# Designing an antibody Fv against a FeoA-like protein

The target is the ferrous iron transporter FeoA-like domain-containing protein.

Target sequence: MIPLAFLPDGAKGIVRGIAGGYGVRRRLYELGFVEGTEVIVVRNMGAGPLIVSVYGSRLALGRGVAMKVLVEVGS

Starting Fv, with heavy (HC) and light (LC) chains each numbered sequentially: VH: EVQLVESGGGLIQPGGSLRLSCSASEFSLSNYFMTWVRQAPGKGLEWVSIISPSGDTLYADSVKGRFSISRDDSRNTLYLQMNSLRAEDTAVYYCARLLLRLARGLASLTFDIWGQGTMVTVSS VL: QSALTQPPSASGSPGQSVTISCTGTRSDVSAYLFVSWYQQHPGKAPKLIISEEDIRPSGVPARFSGSKSGNRASLTVSGLQTEDEADYYCSSYDSEELELVFGTGTKVTVL

All structures and changes in binding here are predictions, not measurements.

## The target's N-terminus and the HC loops

Q: LC Leu33 grazes target Met1. Is LC Leu33Ala harmful or helpful to the complex?

A: Neither; it is predicted to be roughly neutral, and the starting design stays. Alanine makes no lasting contact, which suggests that the leucine contributes little.

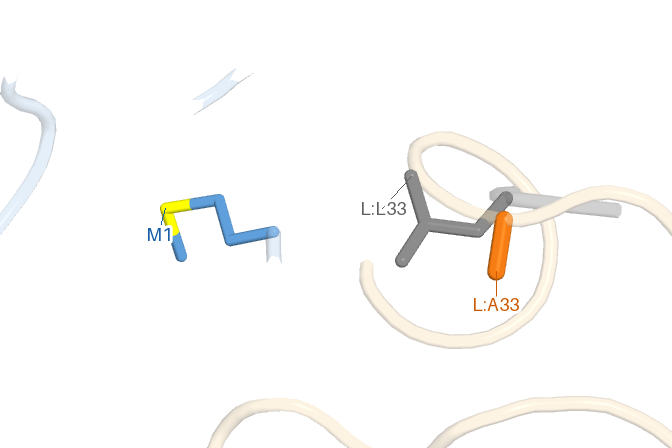
LC Leu33Ala beside target Met1, with the old side chain gray, the new one orange and the target blue. Here and below, any dashes link polar atoms that lie close in one sampled model; the text goes by what most predictions agree on, which may be fewer bonds.

Q: HC Ser54 hydrogen-bonds to target Asn44, while LC Ala31 has no stable contact. Does the mutant with HC Ser54Gly and LC Ala31Arg bind more tightly than the best design so far?

A: Yes, it is predicted to, and both replacements are kept. The HC Gly54 backbone hydrogen-bonds to target Arg63, while LC Arg31 finds no partner. Glycine may let the loop approach Arg63, though neither replacement is tested alone.

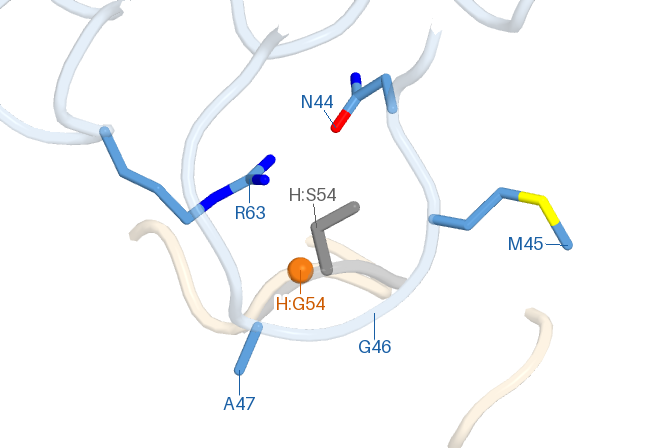
HC Ser54Gly with target Asn44, Met45, Gly46, Ala47 and Arg63.

Q: HC Phe33 rests against target Phe6, and HC Leu102 against target Pro8 and Val73. Do HC Phe33Leu and HC Leu102Tyr together make a better, worse or equivalent binder?

A: A far worse one in the prediction, with no reliable placement on the target. Losing an aromatic partner for Phe6, crowding Pro8 and Val73, or both could be responsible.

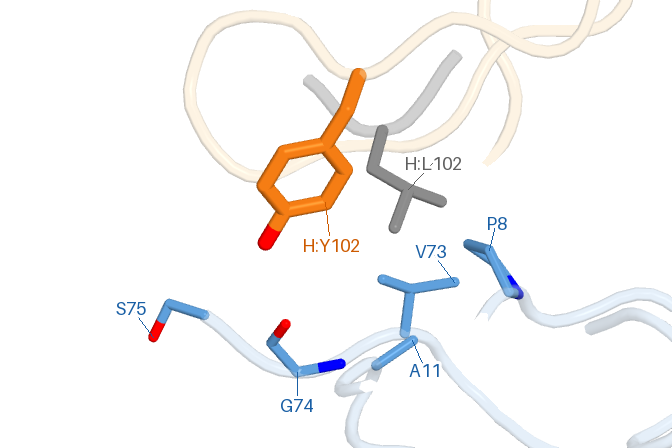
HC Leu102Tyr, laid onto the earlier design's pose, near target Pro8, Ala11 and Val73.

Q: The HC Gly54 backbone bonds to target Arg63, while HC Asp56 forms a salt bridge with that arginine and touches target Met67. Which binds more tightly, the mutant with HC Gly54Tyr and HC Asp56Asn or the best design so far?

A: The best design so far, by a wide predicted margin. HC Tyr54 lies against target Asn44 and Met45, and HC Asn56 keeps Met67 while hydrogen-bonding to the target Ala5 backbone. These contacts apparently cannot replace the polar links to Arg63.

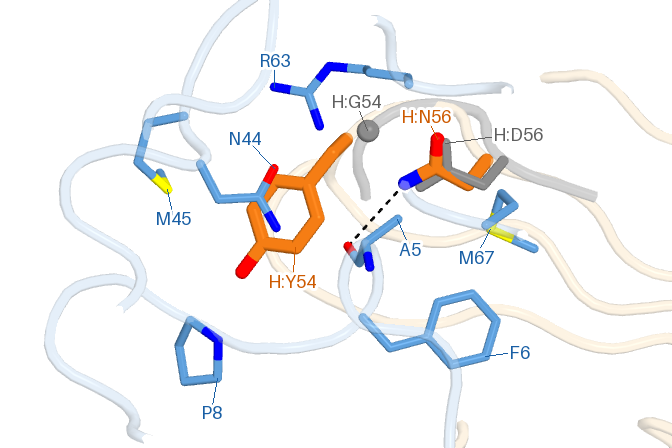
HC Gly54Tyr and HC Asp56Asn with target Ala5, Asn44, Met45, Arg63 and Met67.

## The CDR3 loops of both chains

Q: LC Tyr93 leans on target Ile2. With LC Tyr93His, would the binder hold the target more firmly?

A: No, predicted binding is much weaker, and no dependable pose emerges. The smaller, more polar histidine may cover Ile2 poorly.

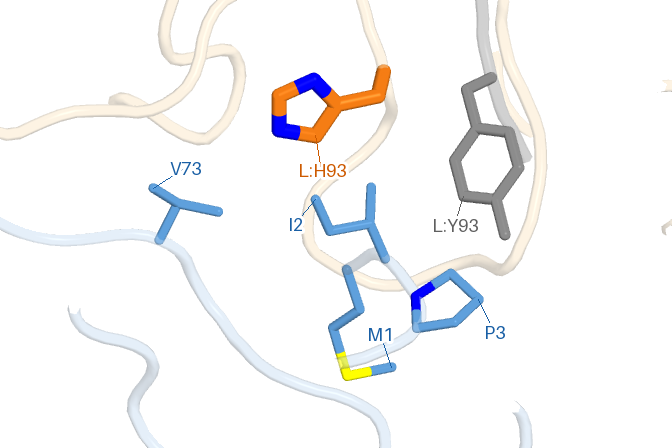
LC Tyr93His with target Met1, Ile2, Pro3 and Val73.

Q: HC Leu100 brushes target Phe6, and LC Ser95 sits against target Met1. Is HC Leu100Ile with LC Ser95Thr harmful or helpful?

A: Very harmful, as computed, leaving the pose uncertain. Both new side chains branch next to the backbone, which might strain their loops, but their effects cannot be separated.

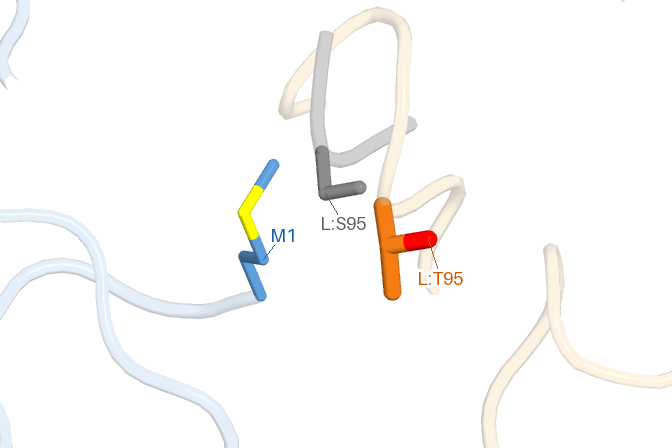
LC Ser95Thr beside target Met1.

Q: HC Ala107 contacts target Ile2, and LC Glu96 has no regular partner on the target. Does HC Ala107Pro with LC Glu96Ile tighten binding?

A: No, predicted binding is weaker. The binder shifts, bringing HC Pro107 onto target Val73, while LC Ile96 stays unengaged. HC Leu102 trades Val73 for target Ala11, HC Ile50 replaces HC Ser52 against target Phe6, and LC Ser95 gains a backbone hydrogen bond with target Met1. This arrangement presumably fits less well, and either replacement could cause it.

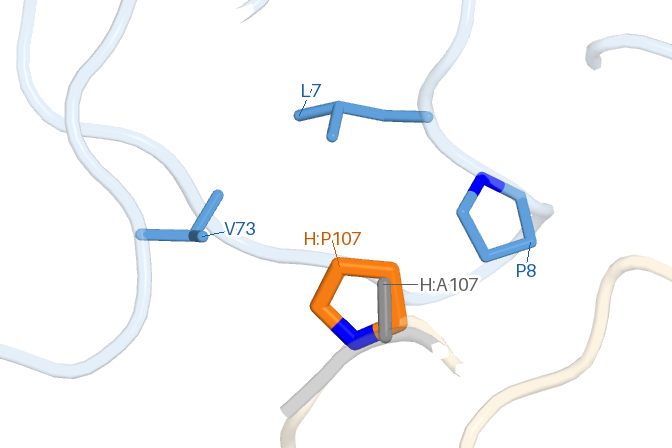
HC Ala107Pro near target Leu7, Pro8 and Val73, with the old binder laid onto the new pose.

Q: HC Leu98 makes no lasting target contact. Does HC Leu98Val give a better, worse or equivalent binder?

A: A better one by prediction, and it is carried forward. Valine makes no lasting contact either, so contacts do not explain the gain.

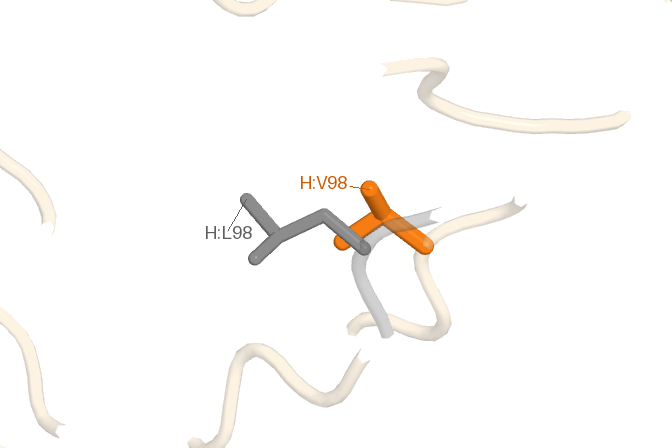
HC Leu98Val, with no target residue close enough to draw.

Q: HC Leu109 has no stable target contact, and LC Leu33 now grazes target Ile2. Which binds more tightly, the mutant with HC Leu109Phe and LC Leu33Ala or the best design so far?

A: The mutant is predicted to, and both replacements are kept. HC Phe109 reaches target Ile2 and Phe6, HC Leu100 settles against Phe6, and LC Tyr93 meets target Met1. Since LC Leu33Ala alone is neutral in the starting design, the likelier cause is the new ring covering this hydrophobic patch.

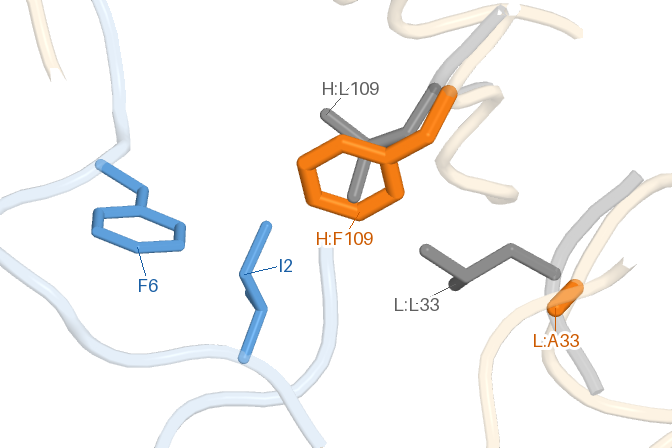
HC Leu109Phe and LC Leu33Ala with target Ile2 and Phe6.

## Around target Phe6 and Arg63

Q: HC Leu100 lies against target Phe6. Would HC Leu100Asp give a firmer hold?

A: No, the modelled hold is far weaker. The pose shifts, the aspartate only skims target Gly46, HC Leu102 loses target Val73, and HC Phe109 loses target Ile2. A carboxylate is probably too costly to bury beside Phe6.

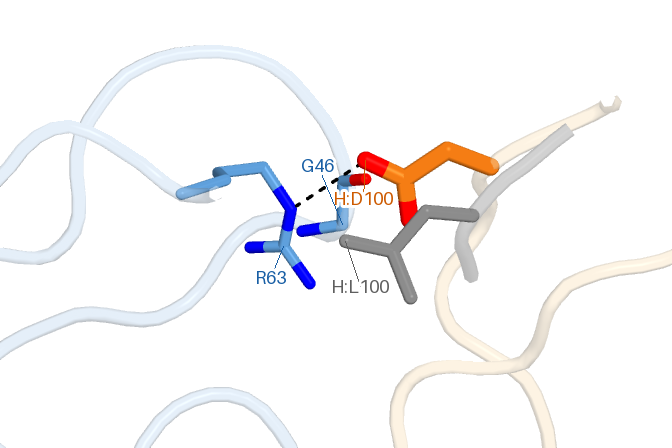
HC Leu100Asp near target Gly46 and Arg63, with the old binder laid onto the new pose.

Q: HC Gly54 bonds to target Arg63 through its backbone. Is HC Gly54Arg harmful or helpful?

A: It is predicted to be very harmful. The new arginine hydrogen-bonds to the target Phe6 backbone and presses on target Asn44, Gly46 and Arg63. Repulsion between the neighbouring arginines, perhaps with crowding, likely outweighs the added contacts.

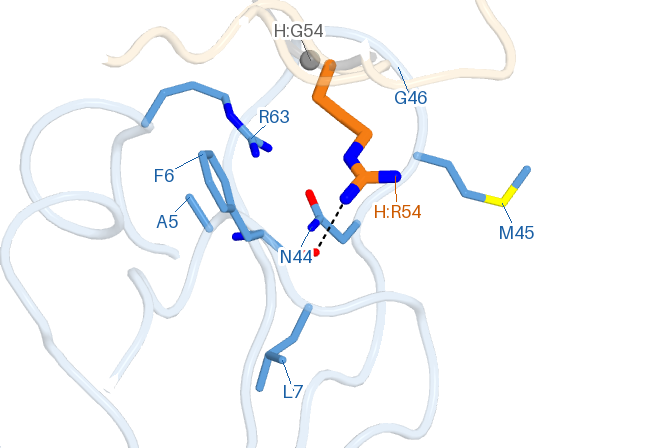
HC Gly54Arg with target Phe6, Asn44, Gly46 and Arg63.

## The LC loops and the middle of HC CDR3

Q: LC Ser30 has no consistent target contact. Does the LC Ser30Asp mutant bind more tightly?

A: No, predicted binding is essentially unchanged, and serine stays. Aspartate also finds no partner. The contacts of HC Leu100 with target Phe6 and LC Tyr93 with target Met1 loosen, at no evident cost.

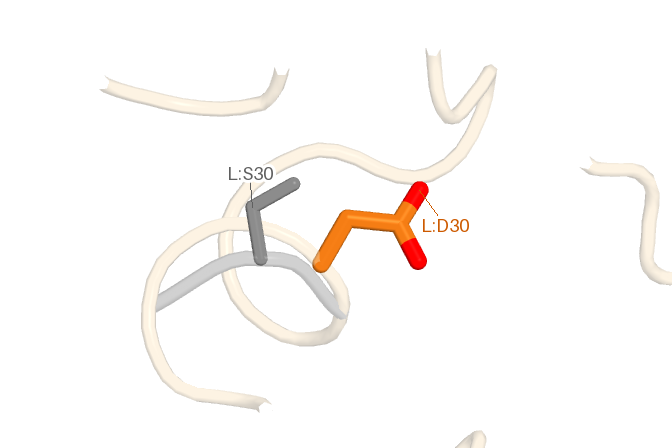
LC Ser30Asp, with no target residue near enough to show.

Q: HC Ala107 now only brushes target Ile2 and Val73, and LC Ile55 has no stable contact. Is the mutant with HC Ala107Pro and LC Ile55Val better, worse or equivalent?

A: Equivalent in the prediction, so neither is kept. HC Pro107 grazes Ile2 and LC Val55 remains unengaged, so the interface seems little altered.

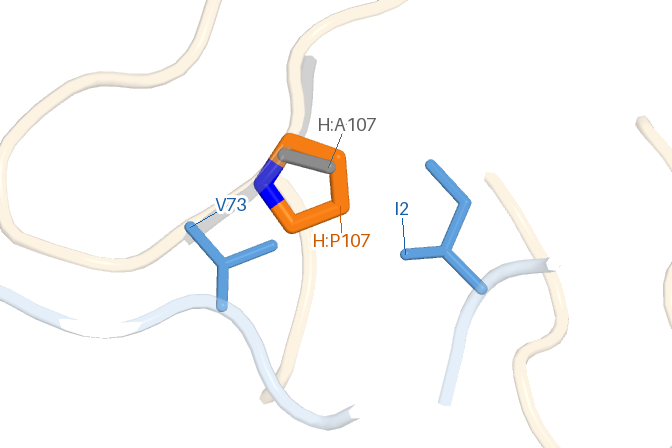
HC Ala107Pro with target Ile2 and Val73.

Q: Neither HC Arg104 nor HC Leu106 touches the target consistently. Which binds more tightly, the mutant with HC Arg104Gly and HC Leu106Tyr or the best design so far?

A: Neither; they are predicted to be about equal, and the design stays as it is. HC Gly104 finds no partner and HC Tyr106 just reaches target Val73, while HC Leu100 eases off target Phe6 and LC Tyr93 off target Met1. Both replaced positions appear peripheral.

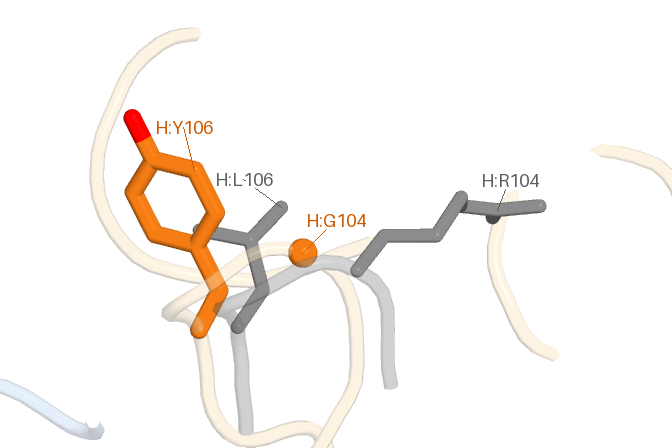
HC Leu106Tyr and HC Arg104Gly, with no target residue close enough to draw.

Q: HC Ala107 lightly touches target Ile2 and Val73. Would HC Ala107Pro alone give a firmer hold?

A: No, the computed hold is about the same, and alanine stays. Proline rests on Ile2 and is tolerated here. Its earlier loss alongside LC Glu96Ile may therefore reflect that partner or the earlier design.

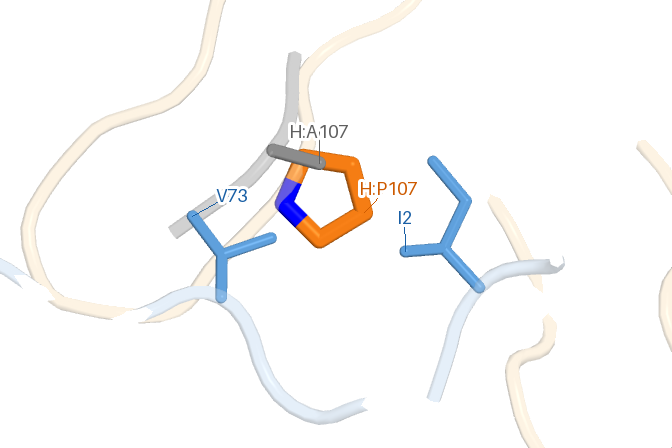
HC Ala107Pro beside target Ile2 and Val73.

## HC position 100 and its neighbours

Q: HC Leu100 contacts target Phe6. Is HC Leu100Phe harmful or helpful?

A: Neither; the prediction is roughly neutral, and leucine stays. Phenylalanine also lies against Phe6, suggesting that either hydrophobic side chain can serve.

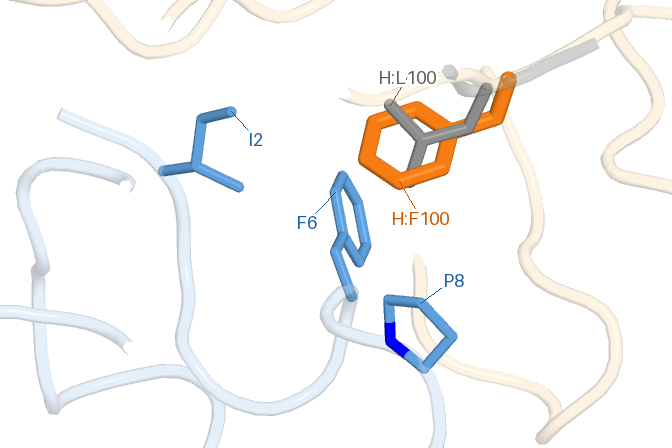
HC Leu100Phe with target Ile2, Phe6 and Pro8.

Q: HC Phe33 and HC Leu100 both press on target Phe6. Does HC Phe33Asn with HC Leu100Tyr tighten binding?

A: No, predicted binding is far weaker, with no trustworthy pose. Since a ring fits at HC 100, losing HC Phe33 is a plausible cause, although burying the tyrosine hydroxyl could also hurt.

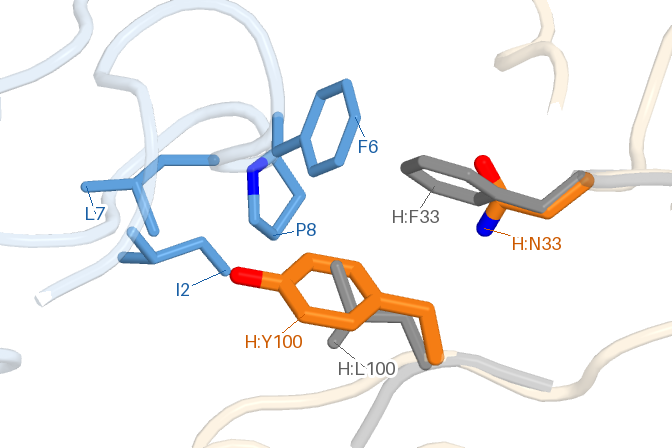
HC Leu100Tyr and HC Phe33Asn, laid onto the earlier design's pose, near target Ile2, Phe6, Leu7 and Pro8.

Q: HC Leu100 rests on target Phe6, and HC Ala107 skims target Ile2 and Val73. Do HC Leu100Glu and HC Ala107Phe make a better, worse or equivalent binder?

A: A far worse one, as modelled. HC Phe107 covers target Ile2, Leu7 and Val73, and HC Leu102 gains target Ala11, but HC Glu100 holds no contact. The aspartate result casts suspicion on the negative charge, though this pair does not isolate it.

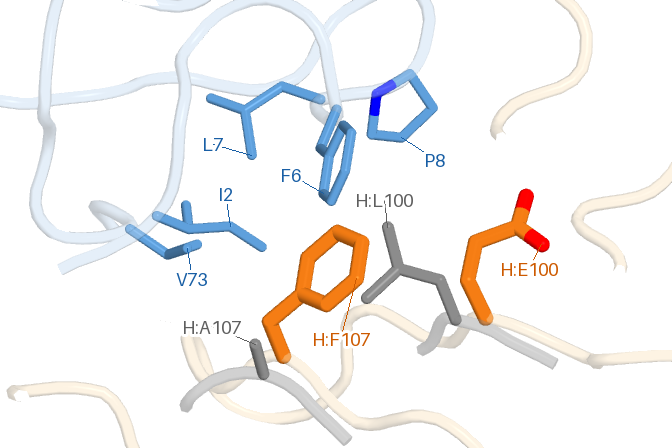
HC Ala107Phe and HC Leu100Glu with target Ile2, Phe6, Leu7 and Val73.

## The whole interface

The best design overall carries HC Ser54Gly, HC Leu98Val, HC Leu109Phe, LC Ala31Arg and LC Leu33Ala. It is predicted to bind far better than the start, and its interface is modelled with confidence.

Final sequence: VH: EVQLVESGGGLIQPGGSLRLSCSASEFSLSNYFMTWVRQAPGKGLEWVSIISPGGDTLYADSVKGRFSISRDDSRNTLYLQMNSLRAEDTAVYYCARVLLRLARGLASFTFDIWGQGTMVTVSS VL: QSALTQPPSASGSPGQSVTISCTGTRSDVSRYAFVSWYQQHPGKAPKLIISEEDIRPSGVPARFSGSKSGNRASLTVSGLQTEDEADYYCSSYDSEELELVFGTGTKVTVL

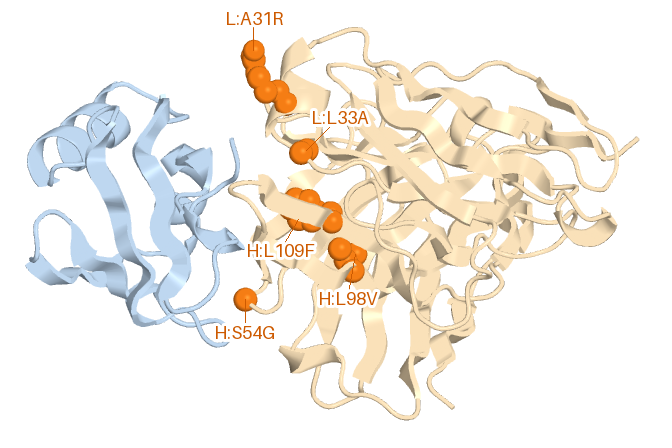
The final complex, with the target pale blue, the binder pale orange and side chains that differ from the start as orange spheres.

The predictions favor a largely hydrophobic enclosure for target Phe6, built from HC Phe33, HC Leu58, HC Phe109 and leucine or phenylalanine at HC 100, with HC Ser52 alongside. Nonpolar contact extends through HC Leu102 to target Leu7, Pro8 and Val73, through HC Leu58 to target Met67, and through LC Leu98 to target Leu70.

At target Arg63, they favor the negative charge of HC Asp56 and a backbone hydrogen bond from glycine at HC 54. At target Met1, they favor the aromatic LC Tyr93 and the small LC Ser95, which both touch it and hydrogen-bond to its backbone.

The clearest things to avoid are aspartate at HC 100, arginine at HC 54 and histidine at LC 93. Paired replacements also warn, less conclusively, against removing the HC Phe33 ring or the HC Asp56 charge. Extra contacts alone do not ensure better predicted binding: the favored designs keep nonpolar side chains around target Phe6 and complementary polar groups beside target Arg63.